# Antibody contacts on the acidic face of a UPF0058 protein

An aspartate on a helix marks this site, with a hydrophobic patch on one side and further acidic residues leading toward a proline-rich tail. The target is a UPF0058 family protein from Natrialbaceae, and the binder is an antibody Fv. All structures and binding outcomes here are computed predictions, and experiments might disagree.

Target sequence: MREQELINLHALLFEVRASLEREDGVPSSSFEDYDAQPVRPAHIHRRKEAHERAIDLLLNDIVDCVQRRPPPDQTIPT

Starting Fv: VH: QVQLVQSGAEVKKPGASVKVSCKGSGYIFALFLIHWVRQAPGQRLEWIGEIRVLIERTKYNQKFKGRVTLTVDISASTAYMELSSLRSEDTAVYYCARALKYNGYKFLDIWGQGTLVTVSS VL: DVVMTQSPLSLPVTPGEPASISCRSSQSLLNSNGKTQLNWYLQKPGQSPQLLIYGVSNRASGVPDRFSGSGSGTDFTLKISRVEAEDVGVYYCMQLLPLPLTFGQGTKVEIK

Modelled complex:
Amino acid sequence: MREQELINLHALLFEVRASLEREDGVPSSSFEDYDAQPVRPAHIHRRKEAHERAIDLLLNDIVDCVQRRPPPDQTIPT
Amino acid sequence: QVQLVQSGAEVKKPGASVKVSCKGSGYIFALFLIHWVRQAPGQRLEWIGEIRVLIERTKYNQKFKGRVTLTVDISASTAYMELSSLRSEDTAVYYCARALKYNGYKFLDIWGQGTLVTVSS
Amino acid sequence: DVVMTQSPLSLPVTPGEPASISCRSSQSLLNSNGKTQLNWYLQKPGQSPQLLIYGVSNRASGVPDRFSGSGSGTDFTLKISRVEAEDVGVYYCMQLLPLPLTFGQGTKVEIK
């Protein structure tokens, strides 16, 4: 993925987070792994790898916060 | 139903390459990491690498660096593992697995059925 | 790399008896979020691995309560309170803290 596309994707995912916080009442503490590192979409001069790491953490936190139920039951005895 | 379905068994000669596919269904494929793990006969499970599907970011076990390539086709919900310069010791069952984070815990929750790759002269 | 060491490597059991499997890691598996990243998998004959326990002690959905996990730091234990015939297979501990992900050697549980 090219650097500009990556930064645009970082910004899009950050807006997804903002929507979850604003519209679904998700607490900011749900994003603590992302918040523990300094890189944000507006930091266009930071290295591609820094944005990749930030995106990785942000996706993990988005997925974690939308998984409000236990993992799907993989086996159910009848 | 969340599942990962892999391509069929392969028989290869030393020096060849193999490409194994892993198709995800029942979930948003792009949002999750896909890991690749192998198991040679009678051996422990061995991690090959991972791909962050959405951004195609890869990380590899150094043991395989230079011989393994992980790719994705997001529109087809399919991940690929290609292993080149095959040796007899690469004979193994190759698995893809989805990683999940839940309550701050990480684990591989859904595994493909495995693909036997046999390397013999 | 984090070395995961299981004991015993072979565990023949009589049905109805308890079983205990030890796993030791070469370093702490405690993440900065305060949660320990140690998982247990079962690979039944002819099948892919399936998750039993995540985060030391949390049973995956559908896993019977005869399976329990415990431990801290570098020492972990999987217990089966009453082994059943369907429990045969190879049990693996696995760490998901630093890369590369690493697995124990496996403990083959079989009916004697």

HC and LC mark the binder's heavy and light chains, each numbered sequentially. The starting Fv is the current lead until a mutant replaces it.

## The rim of the interface

The first mutant is HC Arg57Glu/Ile110Asn. HC Arg57, in CDR-H2, rests against target Glu52 and Arg53, while HC Ile110, in CDR-H3, has no lasting contact. After these swaps, predicted affinity is about the same, and the lead stays. The pose shifts, and HC Glu57 still touches target Glu52 despite the like charges of Glu52 and Asp56, which suggests that charge matters little here.

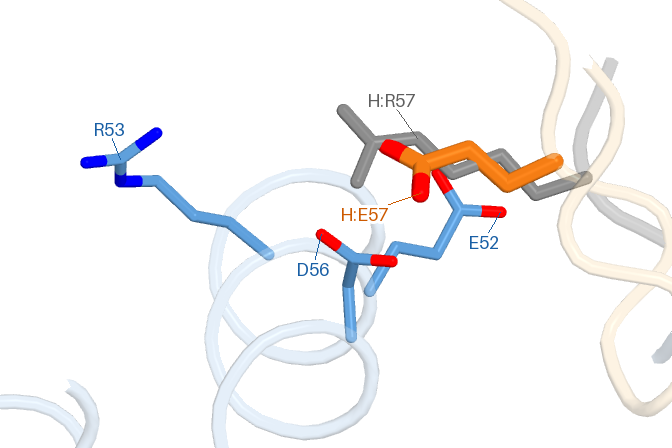
HC Arg57Glu beside target Glu52, Arg53 and Asp56, with the old side chain gray, the new one orange and the target blue. Throughout, dashed lines are the polar contacts of just the one model drawn; the text follows the consensus of the predictions, so the two can differ.

HC Asp109Thr/LC Ser61Phe changes a CDR-H3 residue with no steady contact and a CDR-L2 serine that grazes target Pro70, Pro72, Asp73 and Gln74. With both in place, the target is predicted to be engaged less well than by the current lead. No reliable pose emerges, so neither swap can be singled out.

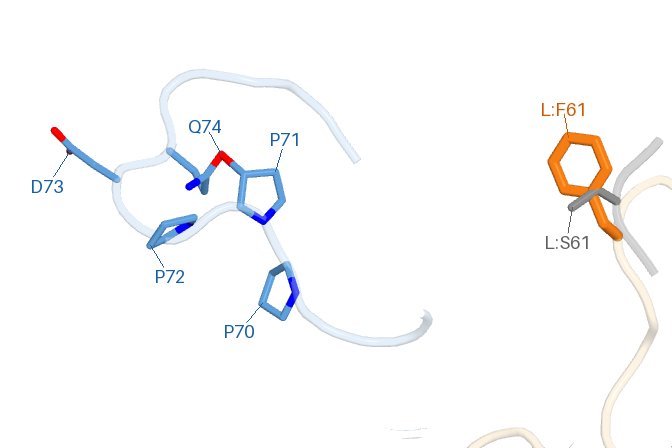
LC Ser61Phe with target Pro70 through Gln74.

## The target helices and the start of the tail

HC Phe32Tyr adds a hydroxyl to a CDR-H1 ring lying against target Val63. This mutant should bind about as avidly as the current lead and is not kept. The tyrosine retains that contact and hydrogen-bonds to target Gln67, perhaps gaining little over bonds to water.

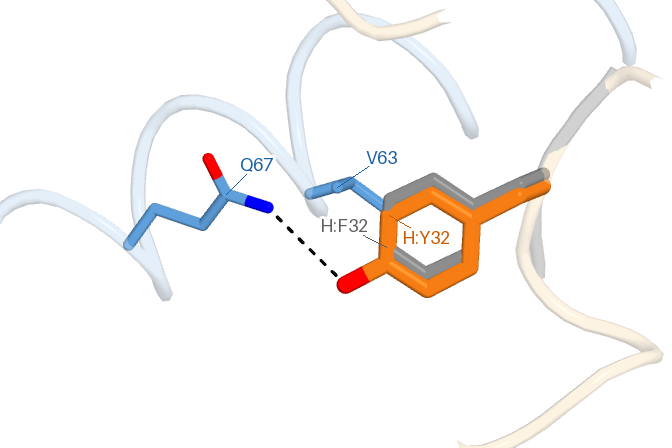
HC Phe32Tyr with target Val63 and Gln67, the old binder laid onto the new pose.

In HC Ile55Trp/Leu100Val, the original CDR-H2 isoleucine nestles among target Leu6, Glu52 and Ile55, and the CDR-H3 leucine brushes target Val63 and Gln67. Predicted binding is far looser than the current lead's. The mutant cannot be placed with confidence. Tryptophan may be too bulky for this patch, though the paired swap could contribute.

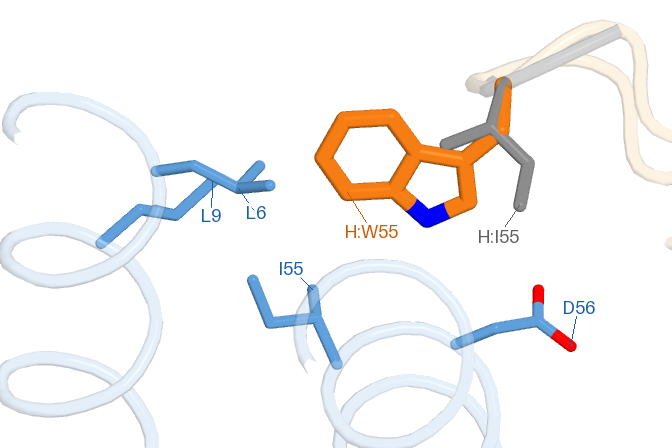
HC Ile55Trp with target Leu6, Leu9, Ile55 and Asp56, the old binder overlaid on the new pose.

HC Tyr102Asn removes a CDR-H3 ring that lies along target Gln67, Arg69, Pro70 and Pro71. The mutant roughly matches the current lead in modelled binding, and tyrosine stays. The asparagine only skims target Asp64, while LC Asn33 gains a hydrogen bond to target Asp33 that may offset the lost packing.

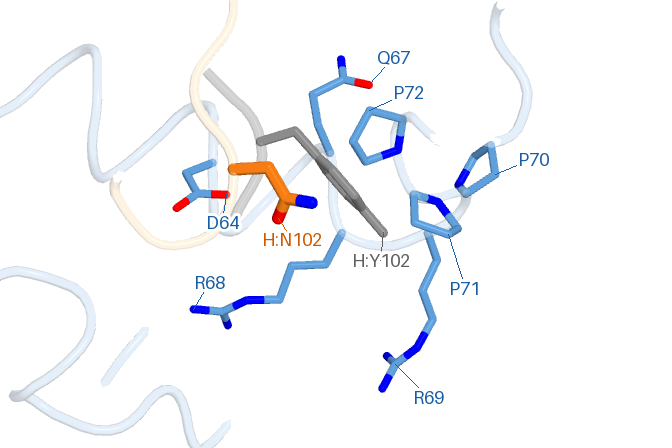
HC Tyr102Asn with target Asp64 and Gln67 through Pro72.

## Target Asp56 and its neighbours

HC Leu33Lys replaces a CDR-H1 leucine in faint contact with target Asp56. After the swap, predicted affinity is higher, and this mutant becomes the current lead. The lysine forms a salt bridge with Asp56, so the gain probably comes from giving that carboxylate a charged partner where leucine offers only hydrocarbon.

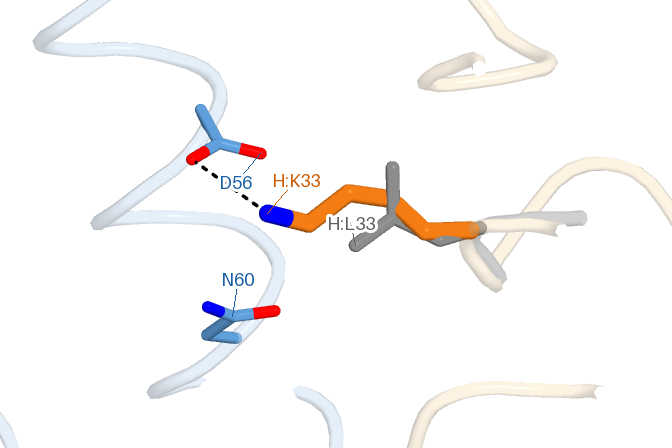
HC Leu33Lys with target Asp56 and Asn60.

HC Ile55Tyr alters the residue touching target Met1, Leu6, Glu52 and Ile55. With tyrosine in place, modelled engagement is far worse than the current lead's. There is no dependable pose to inspect, but this single swap and the earlier tryptophan mutant both suggest a space suited to a compact aliphatic group.

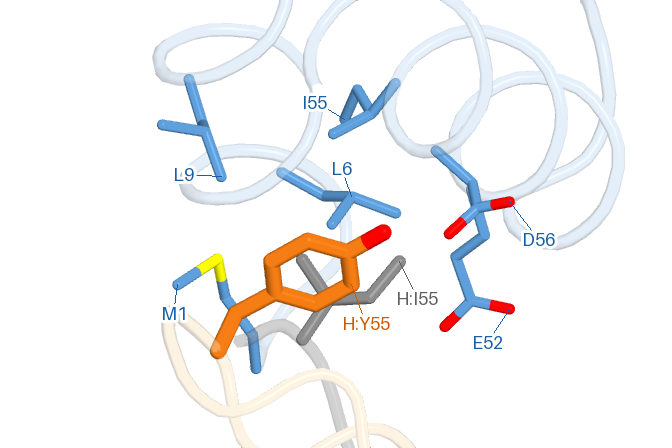
HC Ile55Tyr with target Met1, Leu6, Leu9, Glu52, Ile55 and Asp56.

HC Arg57Leu removes the charge from the side chain resting on target Glu52 and Arg53. The mutant should bind about as avidly as the current lead, which stays. In a shifted pose, leucine keeps the Glu52 contact, and that packing may be enough.

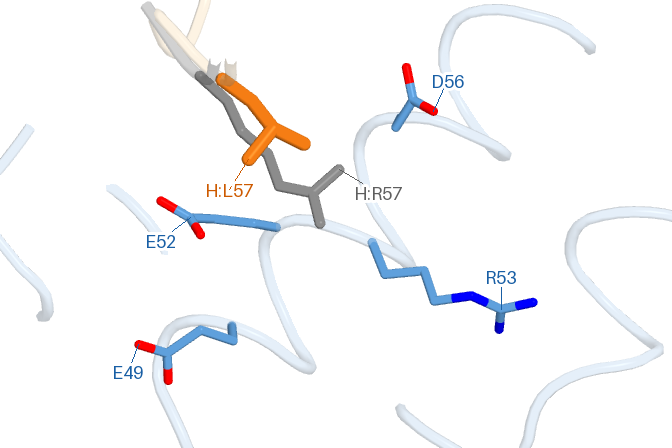
HC Arg57Leu with target Glu49, Glu52, Arg53 and Asp56.

HC Arg52Phe replaces a CDR-H2 arginine that salt-bridges target Asp56, hydrogen-bonds to its backbone and to Asn60, and leans on Leu59. Binding is computed to be far looser than the current lead's. No trustworthy pose results, plausibly because a phenyl ring supplies neither the charge nor the hydrogen-bond donors.

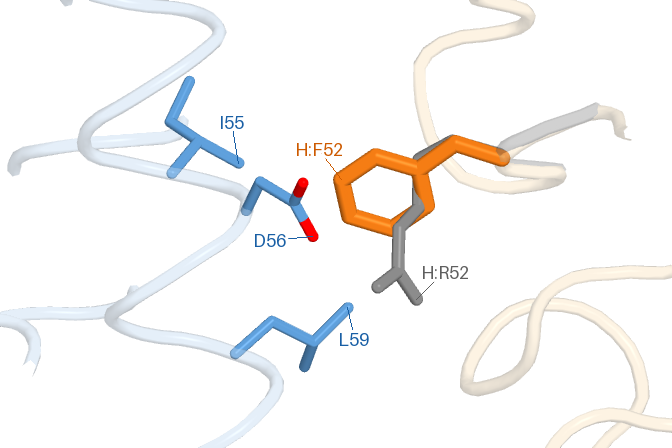
HC Arg52Phe with target Ile55, Asp56 and Leu59, the old binder laid onto the new pose.

HC Arg57Gly removes the side chain that meets target Glu52 and Arg53. This mutant underperforms the current lead in predicted binding. Glycine makes no steady contact, and HC Tyr102 loses its packing against target Gln67. Since glutamate and leucine are tolerated, the likely cost is lost packing or a more flexible loop.

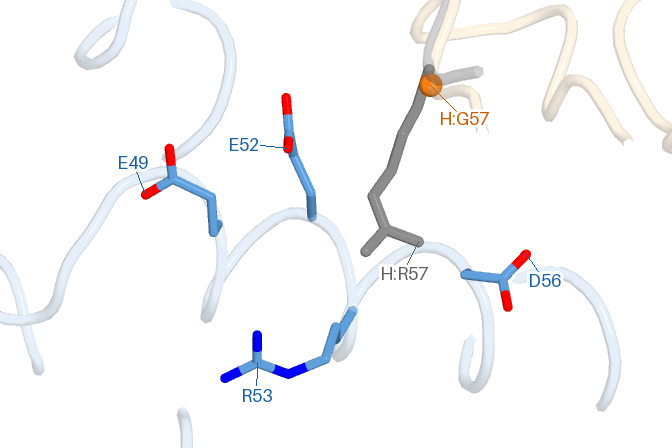
HC Arg57Gly with target Glu49, Glu52, Arg53 and Asp56.

## CDR-H3 and the edge of CDR-H2

HC Arg57His/Lys101His changes that same arginine and a CDR-H3 lysine that salt-bridges target Asp33 and Asp61 while touching Asn60 and Asp64. After these swaps, predicted affinity is lower than the current lead's. HC His57 still meets target Glu52, and HC His101 hydrogen-bonds to target Asn60 but forms no salt bridge. The pose shifts, parting HC Tyr102 from target Gln67 and HC Gly104 from target Asp64. A mostly neutral histidine probably suits this acidic cluster poorly, although neither swap is tested alone.

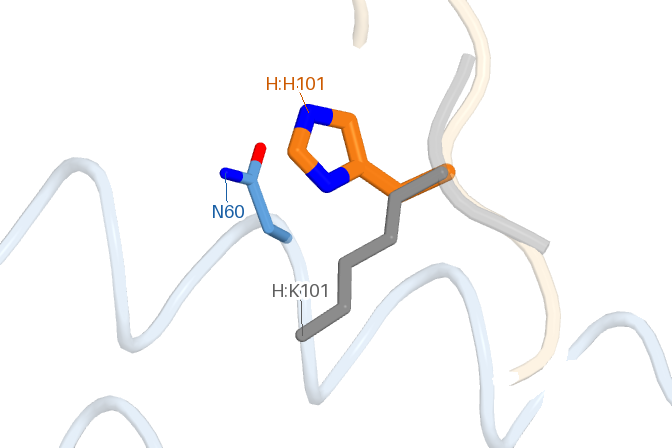
HC Lys101His with target Asn60, the old binder overlaid on the new pose.

HC Ala99Gly trims a CDR-H3 residue with no stable target contact. With glycine in place, the target is predicted to be engaged better, and this mutant becomes the current lead. Glycine makes no steady contact either, but the pose shifts. HC Lys101 gains a salt bridge to target Asp64, and HC Tyr102 trades target Arg68 for Arg69 and Pro70. The effect looks indirect, perhaps reflecting a loop that is freer to settle.

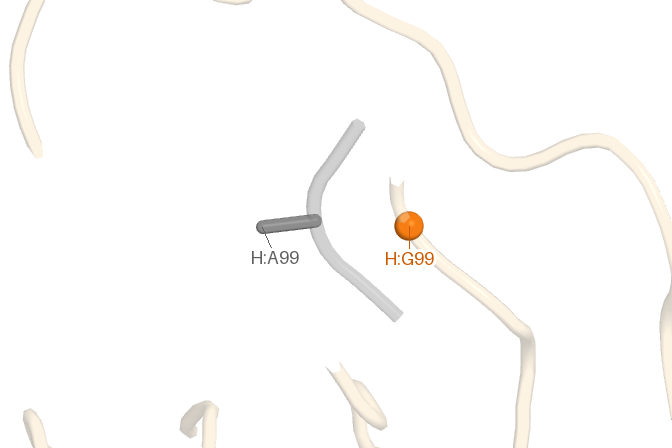
HC Ala99Gly, with no target residue near enough to draw.

Next is HC Arg57Leu/Leu100Thr. In the current lead, the arginine touches target Glu52 and Arg53 and also salt-bridges Asp56, while the leucine just reaches target Gln67. The mutant should bind more avidly, and both swaps carry forward. HC Thr100 hydrogen-bonds to target Gln67, HC Leu57 rests on target Glu52, and HC Lys59 picks up a salt bridge to target Asp56. The earlier neutral result for Arg57Leu points toward threonine's hydroxyl, but it comes from a different lead, so the swaps may act together.

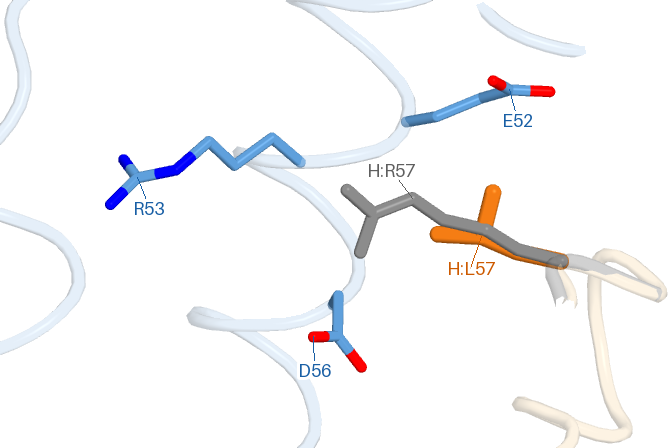
HC Arg57Leu with target Glu52, Arg53 and Asp56.

## The proline-rich tail and the acidic helix

LC Ser61Leu changes a residue whose backbone now hydrogen-bonds to the backbone of target Pro71. Predicted binding is on par with the current lead, and serine stays. Leucine has no steady contact, HC Val2 leaves target Gln74, and HC Tyr102 leaves target Pro71. HC Glu50 also no longer sits near the like charge of target Asp56, which may balance those losses.

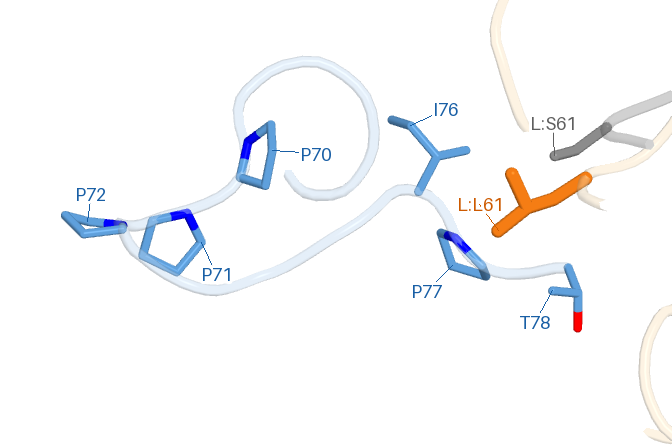
LC Ser61Leu with target Pro70 through Pro72 and Ile76 through Thr78.

HC Arg52Trp/Gly104Gln replaces the arginine engaging target Asp56, Leu59 and Asn60, along with a CDR-H3 glycine whose backbone bonds to target Asp64. The mutant falls far short of the current lead in predicted binding. Tryptophan touches the same residues and hydrogen-bonds to Asp56 without a salt bridge. Glutamine loses the backbone bond and only skims the surface around target Asp33 and Asp64. In the shifted pose, HC Val2, Phe32 and Leu54 lose packing while HC Ile55 and Lys101 gain some. Losing arginine's charge would fit the phenylalanine result, though the glycine swap may add to the cost.

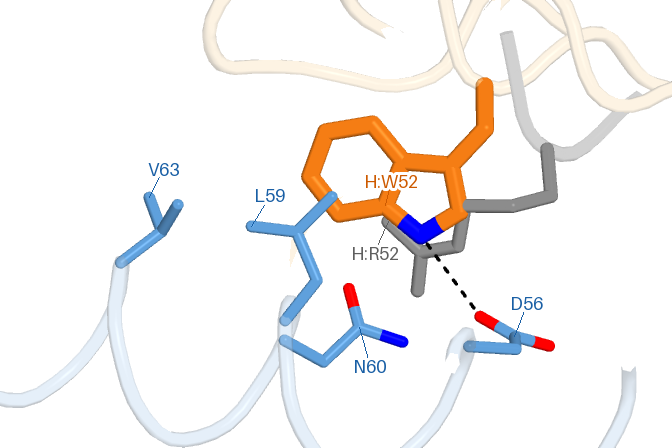
HC Arg52Trp with target Asp56, Leu59, Asn60 and Val63, the old binder laid onto the new pose.

## The whole interface

The best design overall carries HC Leu33Lys/Arg57Leu/Ala99Gly/Leu100Thr. It has a confidently modelled interface and is predicted to bind far better than the starting Fv.

Final Fv: VH: QVQLVQSGAEVKKPGASVKVSCKGSGYIFALFKIHWVRQAPGQRLEWIGEIRVLIELTKYNQKFKGRVTLTVDISASTAYMELSSLRSEDTAVYYCARGTKYNGYKFLDIWGQGTLVTVSS VL: DVVMTQSPLSLPVTPGEPASISCRSSQSLLNSNGKTQLNWYLQKPGQSPQLLIYGVSNRASGVPDRFSGSGSGTDFTLKISRVEAEDVGVYYCMQLLPLPLTFGQGTKVEIK

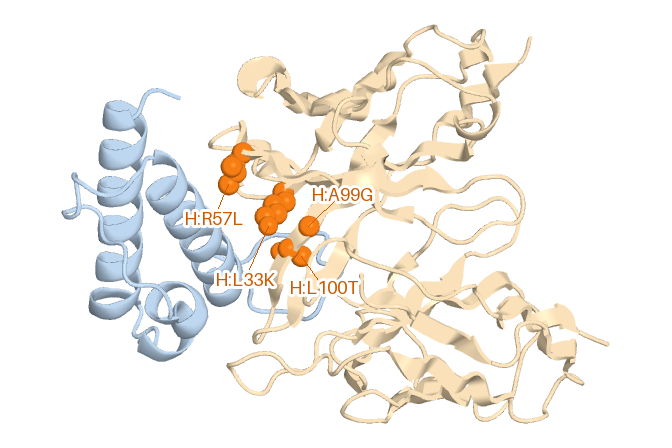
The final complex, with the target pale blue, the binder pale orange and the side chains that differ from the start as orange spheres.

The predictions favor positive side chains facing the target's aspartates: HC Arg52, Lys33 and Lys59 around Asp56, and HC Lys101 among Asp33, Asp61 and Asp64. Beside these, aliphatic HC Leu54 and Ile55 cover the patch that includes target Leu6, Leu9 and Leu59. In CDR-H3, they favor glycine at HC 99, threonine at HC 100 when paired with Leu57, and backbone bonds from HC Asn103 and Gly104 to target Asp64.

HC 32, HC 102 and LC 61 tolerate the single swaps tried, and HC 57 appears to need a side chain more than a particular charge. The predictions argue against aromatic rings at HC 52 or 55, glycine at HC 57 and, less certainly, losing the charge at HC 101.